Minibinder mutations against a Gammaproteobacteria phage protein

The target was a phage protein from Gammaproteobacteria, possibly a single domain of it.

Target sequence: MKFIELRQKVLEKIKEELPDLKEVSLHPGRFNLDELKRIGTKAPAVYVSLMGTPTVKRIETGENEVYIRLAAFIVTRDERKLPKDEAALAIVESLLVVIPCQRWGLKNTSDAVNVKADNLFNGSIERKGVAMWAITWEQTLRIGEDVWGGGVLPSEVYVSEDPDNENEEDYERMA

Starting binder sequence: EEEEDEDELEEELEQLEMMLEALEEYMKEQEESGDGGEISFEAAAMAFMIIVMMQVLRELLEEAESS

This is the structural model for those sequences.
């Protein structure tokens, strides 16, 4: 399940790079009100959402390339040692360093591009000591089966780095 | 005396619940129309803001009821 793997890798990377966050989790999405009670209770926090798949394109491998938008939603609250706005800006700055060109350690995605940060909401919630930001970006994800991995025997010689290893993957050399 | 105690918090919560339901309907219509770009982000951001506001208000209401 490639979408779930992508979201998990994004969460893992954000947790690694911003260890002071009290919560890094998935945004439950716009479709499930019952999950609302879990969001925003632990600040500072980042919530990751996959916001949709604007386009799908079949590529040469037989896979579908999906162009997706992701968001990281940021919530901070005033704390004794750090005001909400300063905490929010620090998190935003860190994510603007982490996210651009990121592939999350995955082979089936493009670089993260079109990274934008938006300050969400100023009025009533700000007076209650809460700051909210969103960072959005776009990248592609390849899904489905790669026909080269299963359908065609290559005529090329390939060499394993460890030829005695029974856990060896398929061919390692393509040209 | 301020009237922003439990009654005001409950009213604010009810308003936010109505707004979230309306927003969910709007987002559902946008998905069906196939127009998911910039509008989809605005809707998702607003949903997130409403959700966080509701959680903060619930915490304040619980504090008021416990006191």
């Amino acid at each position: 399940m490639k979408f779930i793997e992508l979201r998990q890798k994004v969460l893992e990377k954000i947790k690694e790079e911003l260890p002071d966050l009290k919560e890094v989790s998935l945004h439950p999405g716009r479709f499930n009100l019952d999950e609302l009670k879990r969001i925003g209770t632990k600040a500072p926090a980042v919530y990751v959402s996959l916001m949709g798949t604007p386009t799908v394109k079949r590529i040469e491998t037989g896979e579908n390339e999906v162009y997706i938008r992701l968001a990281a939603f940021i919530v901070t609250r005033d704390e004794r040692k750090l005001p909400k706005d300063e905490a929010a800006l620090a998190i935003v700055e860190s994510l603007l360093v982490v996210i651009p060109c990121q592939r999350w350690g995955l082979k089936n995605t493009s670089d993260a591009v079109n990274v934008k940060a938006d300050n969400l909401f100023n009025g009533s919630i700000e007076r209650k000591g809460v700051a909210m930001w969103a960072i959005t970006w776009e990248q592609t994800l390849r899904i489905g089966e790669d026909v080269w991995g299963g359908g065609v025997l290559p005529s090329e010689v390939y060499v394993s780095e460890d030829p005695d290893n029974e856990n060896e993957e398929d061919y390692e050399r393509m040209a | 005396e301020e009237e922003e105690d439990e009654d005001e918090l409950e009213e604010e919560l009810e308003q936010l619940e109505m707004m979230l339901e309306a927003l969910e309907e709007y987002m559902k219509e946008q998905e069906e129309s196939g127009d998911g770009g910039e509008i989809s982000f605005e809707a998702a951001a607003m949903a997130f803001m409403i959700i966080v506001m509701m959680q903060v208000l619930r915490e304040l209401l619980e504090e008021a009821e416990s006191s």

Every structure and outcome here came from computational prediction, and none was measured in an assay.

Step 1, S40M + A45Y, was predicted to bind far more weakly than the starting design, which remained the parent. The binder's loop residue Ser40 had only grazed target Met51, while Ala45, in its second helix, lay against target Leu120. The variant could not be placed with confidence. Tyrosine may have been too large for a site that held a methyl group, but neither mutation was tested alone.

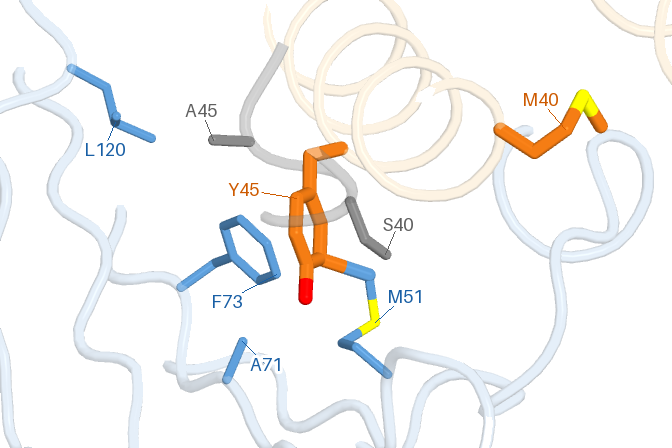
S40M + A45Y near target Met51, Ala71, Phe73 and Leu120, with old side chains in gray, new ones in orange and target residues in blue. Dashes in these pictures mark polar contacts in a single prediction; the discussion ignores those that don't recur across predictions.

Step 2, F41I + M49L, greatly underperformed in silico and was dropped. In the second helix, Phe41 had covered target Met51, Asp118, Ala134 and Thr136, and Met49 had reached target Leu120 and Met132. No reliable binding mode emerged. Both replacements were hydrophobic, so shape or reach may have been what was missing.

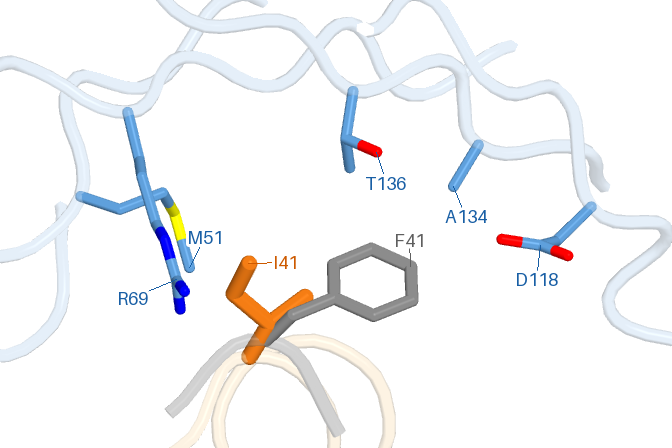
F41I with target Met51, Arg69, Asp118, Ala134 and Thr136.

Step 3, E24Y + F48S, was much less likely to bind, by the model, and the parent stood. Glu24, in the first helix, had just brushed target Phe31 and Asn32. Phe48, in the second, had sat among target Ile39, Tyr47, Phe73, Ile74, Leu120 and Met132. The variant's placement was uncertain. A small polar serine in that hydrophobic patch was the likelier cause, although the tyrosine may have contributed.

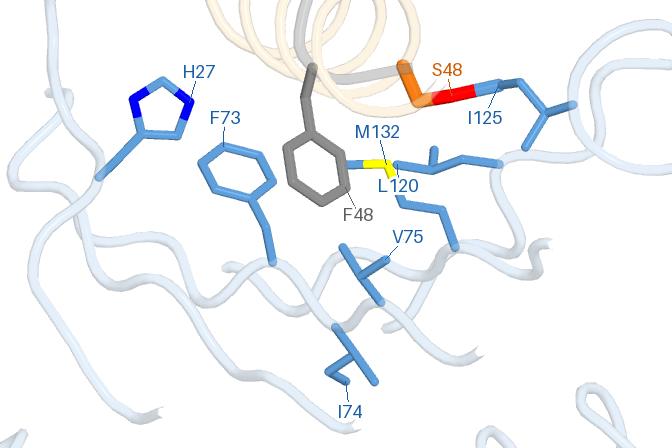
F48S with target residues including Phe73, Ile74, Leu120 and Met132.

Step 4, F48L, was predicted to bind more tightly and became the parent. Leucine kept the contacts with target Tyr47, Phe73 and Met132, gave up Ile39, Ile74 and Leu120, and added Val75. Binder Phe41 picked up target Leu120, and the backbone of binder Ala44 formed a hydrogen bond to target His27, while binder Val52, Gln55 and Val56 lost some contacts. A smaller side chain that was still hydrophobic may have let the helix settle better.

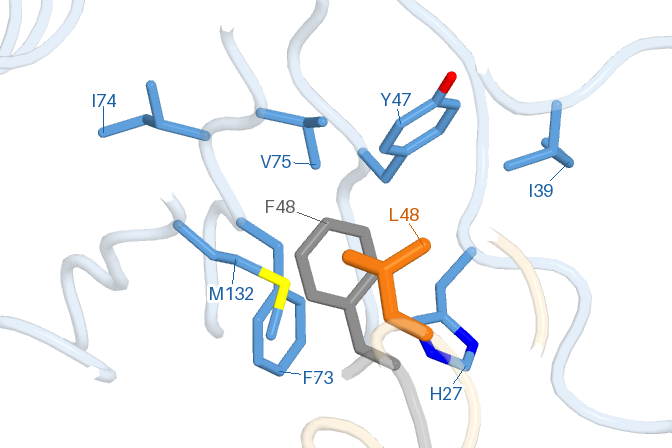
F48L with target residues including Tyr47, Phe73, Val75 and Met132.

Step 5, E12R, underperformed the parent by a wide margin in silico and was discarded. Glu12, in the first helix, had made a salt bridge to target Lys128 in the starting design but was only marginally in contact in the parent. With arginine, the model found no convincing complex. Repulsion from the lysine was plausible, though so faint a contact did not fully explain the size of the loss.

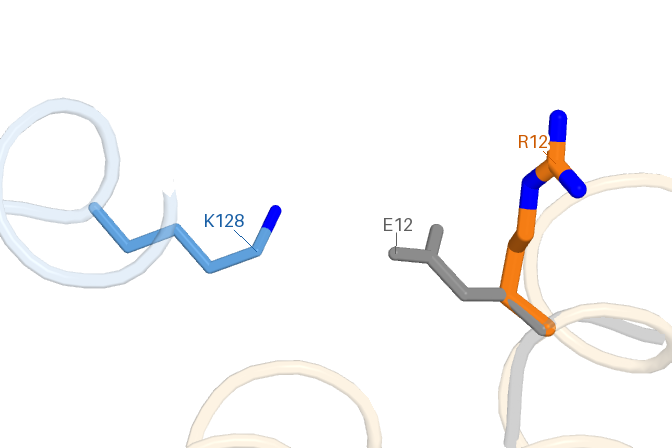
E12R beside target Lys128, with the variant laid onto the earlier design's pose.

Step 6, A44F, left predicted binding about the same, so the parent was kept. Ala44, in the second helix, had touched target His27, Met51 and Phe73. Phenylalanine retained these and added target Ser49, but the backbone hydrogen bond to His27 disappeared. The site evidently had room for a ring, whose extra contact may have been offset by the lost bond.

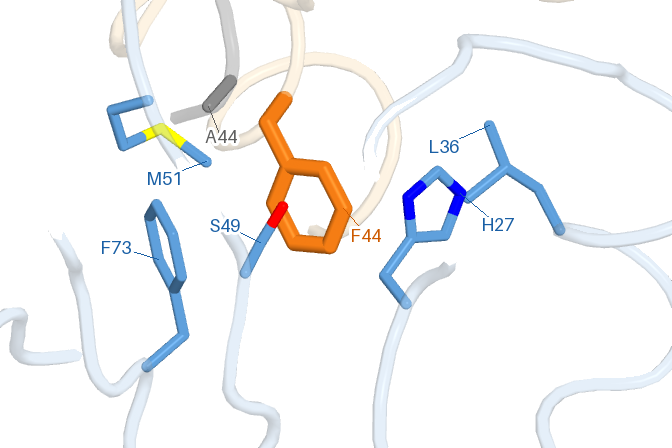
A44F with target His27, Leu36, Ser49, Met51 and Phe73.

Step 7, E24A + F41N, was predicted to bind much more weakly and was set aside. Binder Glu24 had rested against target Phe31, and Phe41 against target Met51, Phe73, Leu120, Ala134 and Thr136. The variant had no dependable docked structure. Asparagine was probably a poor match for that largely nonpolar surface. As in step 2, however, Phe41 was lost alongside another mutation, so its share was uncertain.

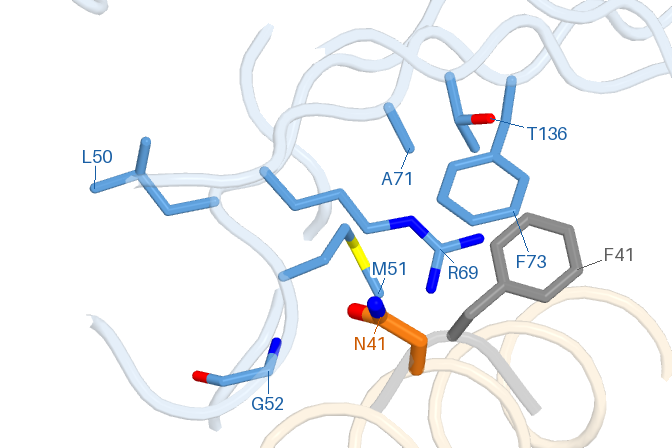
F41N near target Met51, Ala71, Phe73 and Thr136, with the variant laid onto the earlier design's pose.

Step 8, V52Y, made binding far less likely, by the model, and was not kept. Val52, in the second helix, had nestled against target Val75 and Val130. The tyrosine variant could not be docked confidently, which suggested that this site suited a compact aliphatic side chain and lacked space for a phenol ring.

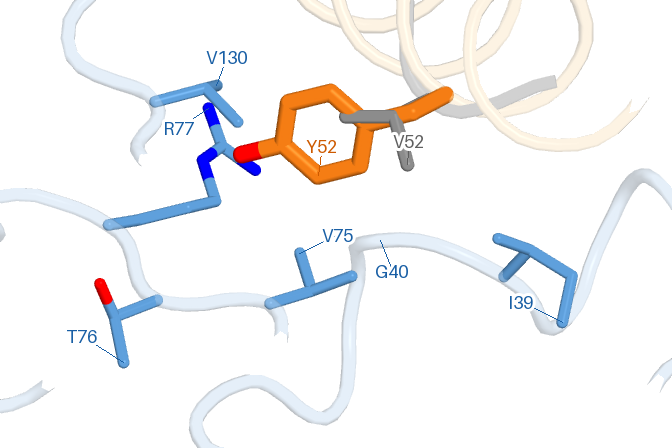
V52Y near target Val75, Arg77 and Val130, with the variant laid onto the earlier design's pose.

Step 9, L20V + R58P, underperformed in silico, leaving the parent unchanged. In the first helix, Leu20 had leaned on target Leu36, whereas valine touched Leu33 instead. Arg58 had skimmed target Leu36 and Lys37, and proline made no consistent contact. New contacts elsewhere, including a hydrogen bond from binder Gln15 to target Ser124, did not compensate. Proline lacks a backbone NH and may have disturbed the second helix, but valine's shorter reach could also have mattered.

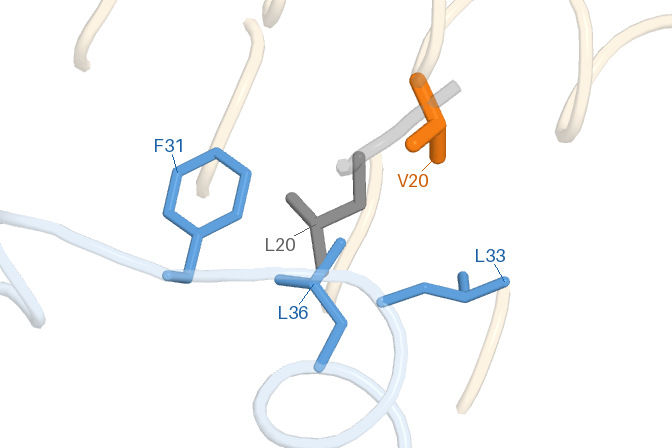
L20V with target Phe31, Leu33 and Leu36.

Step 10, L48A, was predicted to bind far more weakly, and leucine stayed. Binder Leu48 had filled the space among target Tyr47, Phe73, Val75 and Met132, and alanine gave no trustworthy pose. Together with steps 3 and 4, this suggested that the patch needed substantial hydrophobic bulk, with leucine fitting better than phenylalanine.

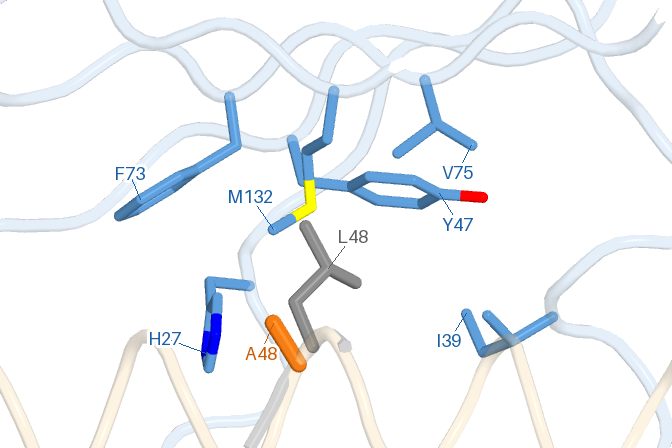
L48A near target Tyr47, Phe73, Val75 and Met132, with the variant laid onto the earlier design's pose.

Step 11, E38F + M53L, outperformed the parent in silico and replaced it. In the binder's loop, Glu38 had touched only target Met51, while phenylalanine spread across Leu50, Met51, Gly52 and Pro54. In the second helix, Leu53 kept methionine's contacts with target Ser124 and Ile125 and added Lys128. Trading a charge for a ring on a nonpolar surface probably helped, but either mutation could have supplied the gain.

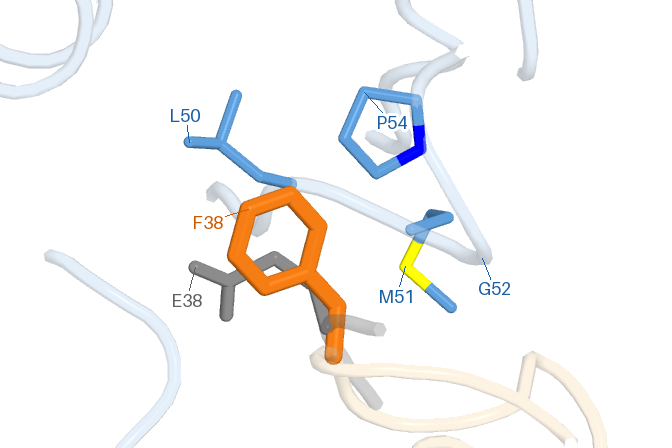
E38F with target Leu50, Met51, Gly52 and Pro54.

Step 12, E24M + A44Q, was more likely to bind, by the model, and was carried forward. Binder Glu24 had by then lain against target Leu33, and methionine met target Arg30 instead. Gln44 preserved alanine's backbone hydrogen bond to target His27 and its contacts with His27 and Phe73, and added a hydrogen bond to target Ser49. Binder Leu20 and Glu21 lost contacts with target Leu33, and Leu20 with Leu36 too. The glutamine amide suited the serine hydroxyl, but its effect could not be separated from methionine's.

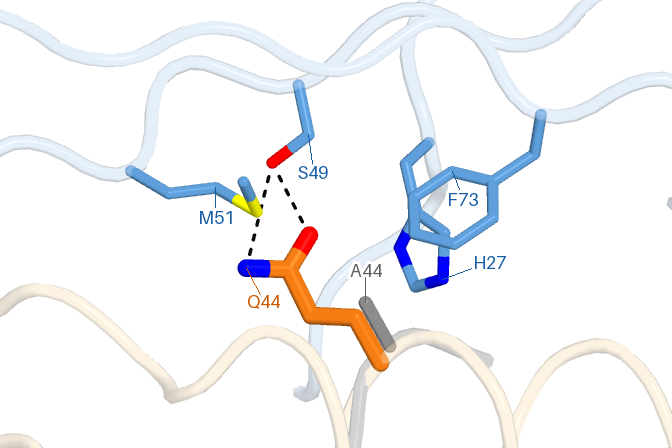
A44Q with target His27, Ser49, Met51 and Phe73.

Step 13, Q44L + R58Q, performed about as well as the parent in silico and was not adopted. Binder Leu44 kept the backbone bond to target His27 and the contact with Phe73, and touched target Ser49 without hydrogen bonding to it. Gln58, like arginine, only grazed target Lys37. The Ser49 bond therefore appeared dispensable, perhaps because nonpolar contact could substitute for it.

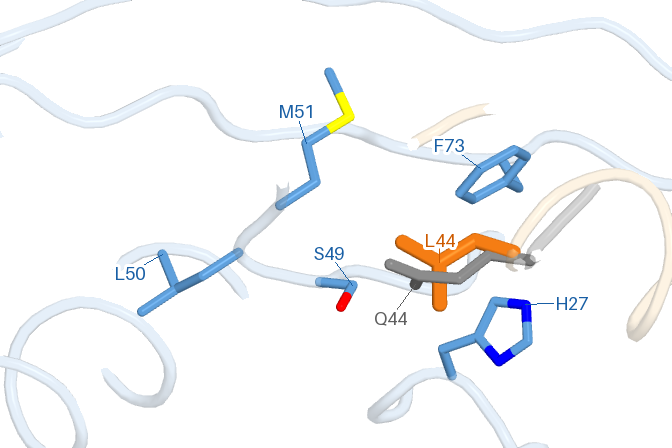
Q44L with target His27, Ser49, Leu50, Met51 and Phe73.

Step 14, L20Y + E21A, was predicted to bind more tightly and became the new parent. Neither first-helix residue had held a stable contact in the previous parent. Tyr20 lay against target Leu33 and Leu36 and hydrogen bonded to the backbone of target Gly29 and Phe31, while Ala21 stayed clear. Binder Met24 gained target Phe31 and Asn32, though the salt bridge from binder Glu31 to target Arg30 was lost. Tyrosine's combination of ring and hydroxyl was the likelier source of the gain, but it was not tested alone.

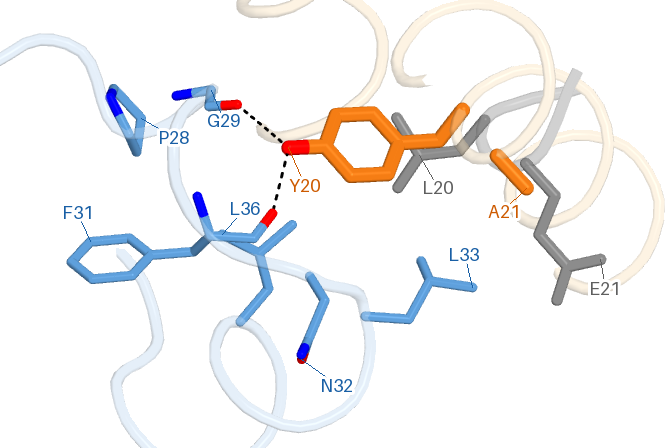
L20Y + E21A with target residues including Gly29, Phe31, Leu33 and Leu36.

Step 15, F38V + A47L, was predicted to bind more weakly, and the parent was retained. Binder Phe38 had covered target Phe3, Leu50, Met51 and Pro54, with a backbone hydrogen bond to target Gly52. Valine kept none of this, and neighboring binder Ile39 also lost its backbone bond to Gly52. In the second helix, Leu47 made firmer contact with target His27 than alanine had. The ring may have anchored the loop, although the leucine could have shared responsibility for the loss.

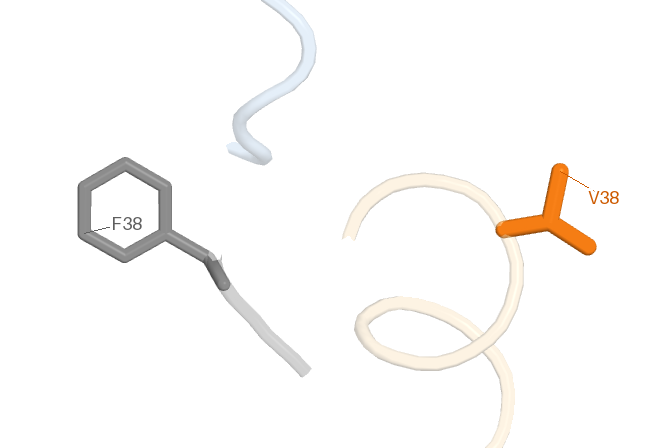
F38V, with the old binder laid onto the new pose and no target residue close enough to be drawn.

The best design overall came from step 14 and carried L20Y + E21A + E24M + E38F + A44Q + F48L + M53L. It was predicted to bind far more tightly than the starting design, with a confidently modelled interface.

Final binder sequence: EEEEDEDELEEELEQLEMMYAALMEYMKEQEESGDGGFISFEAQAMALMIIVLMQVLRELLEEAESS

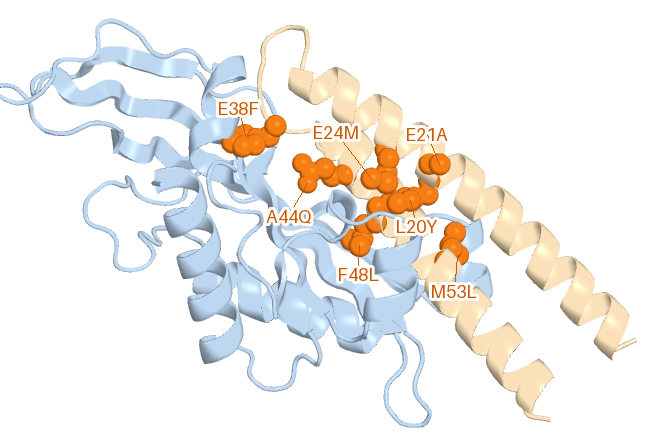
The final complex, with the target in pale blue, the binder in pale orange and side chains that differ from the start as orange spheres.

The predictions favored a hydrophobic core on the binder's second helix, with each side chain sized to its site. Single mutations supported leucine at 48, against target Tyr47, Phe73, Val75 and Met132, and compact valine at 52, against target Val75 and Val130. Paired mutations pointed, less firmly, to phenylalanine at 41 over target Met51, Phe73 and Leu120, phenylalanine at 38 along target Leu50 to Pro54, and tyrosine at 20, with its ring by target Leu33 and Leu36 and its hydroxyl toward the backbone. Binder Met49 and Leu53 extended the nonpolar face to target Ile125, while position 44 tolerated small, aromatic, polar and aliphatic residues. Acidic binder residues at 12, 17 and 59 paired with target Lys128, Lys37 and Arg77, respectively.

The model disfavored arginine at binder position 12, alanine at 48 and tyrosine at 52. On the weaker evidence of paired mutations, it also argued against replacing the rings at 38 and 41, serine at 48, a bulky residue at 45 and proline in the second helix.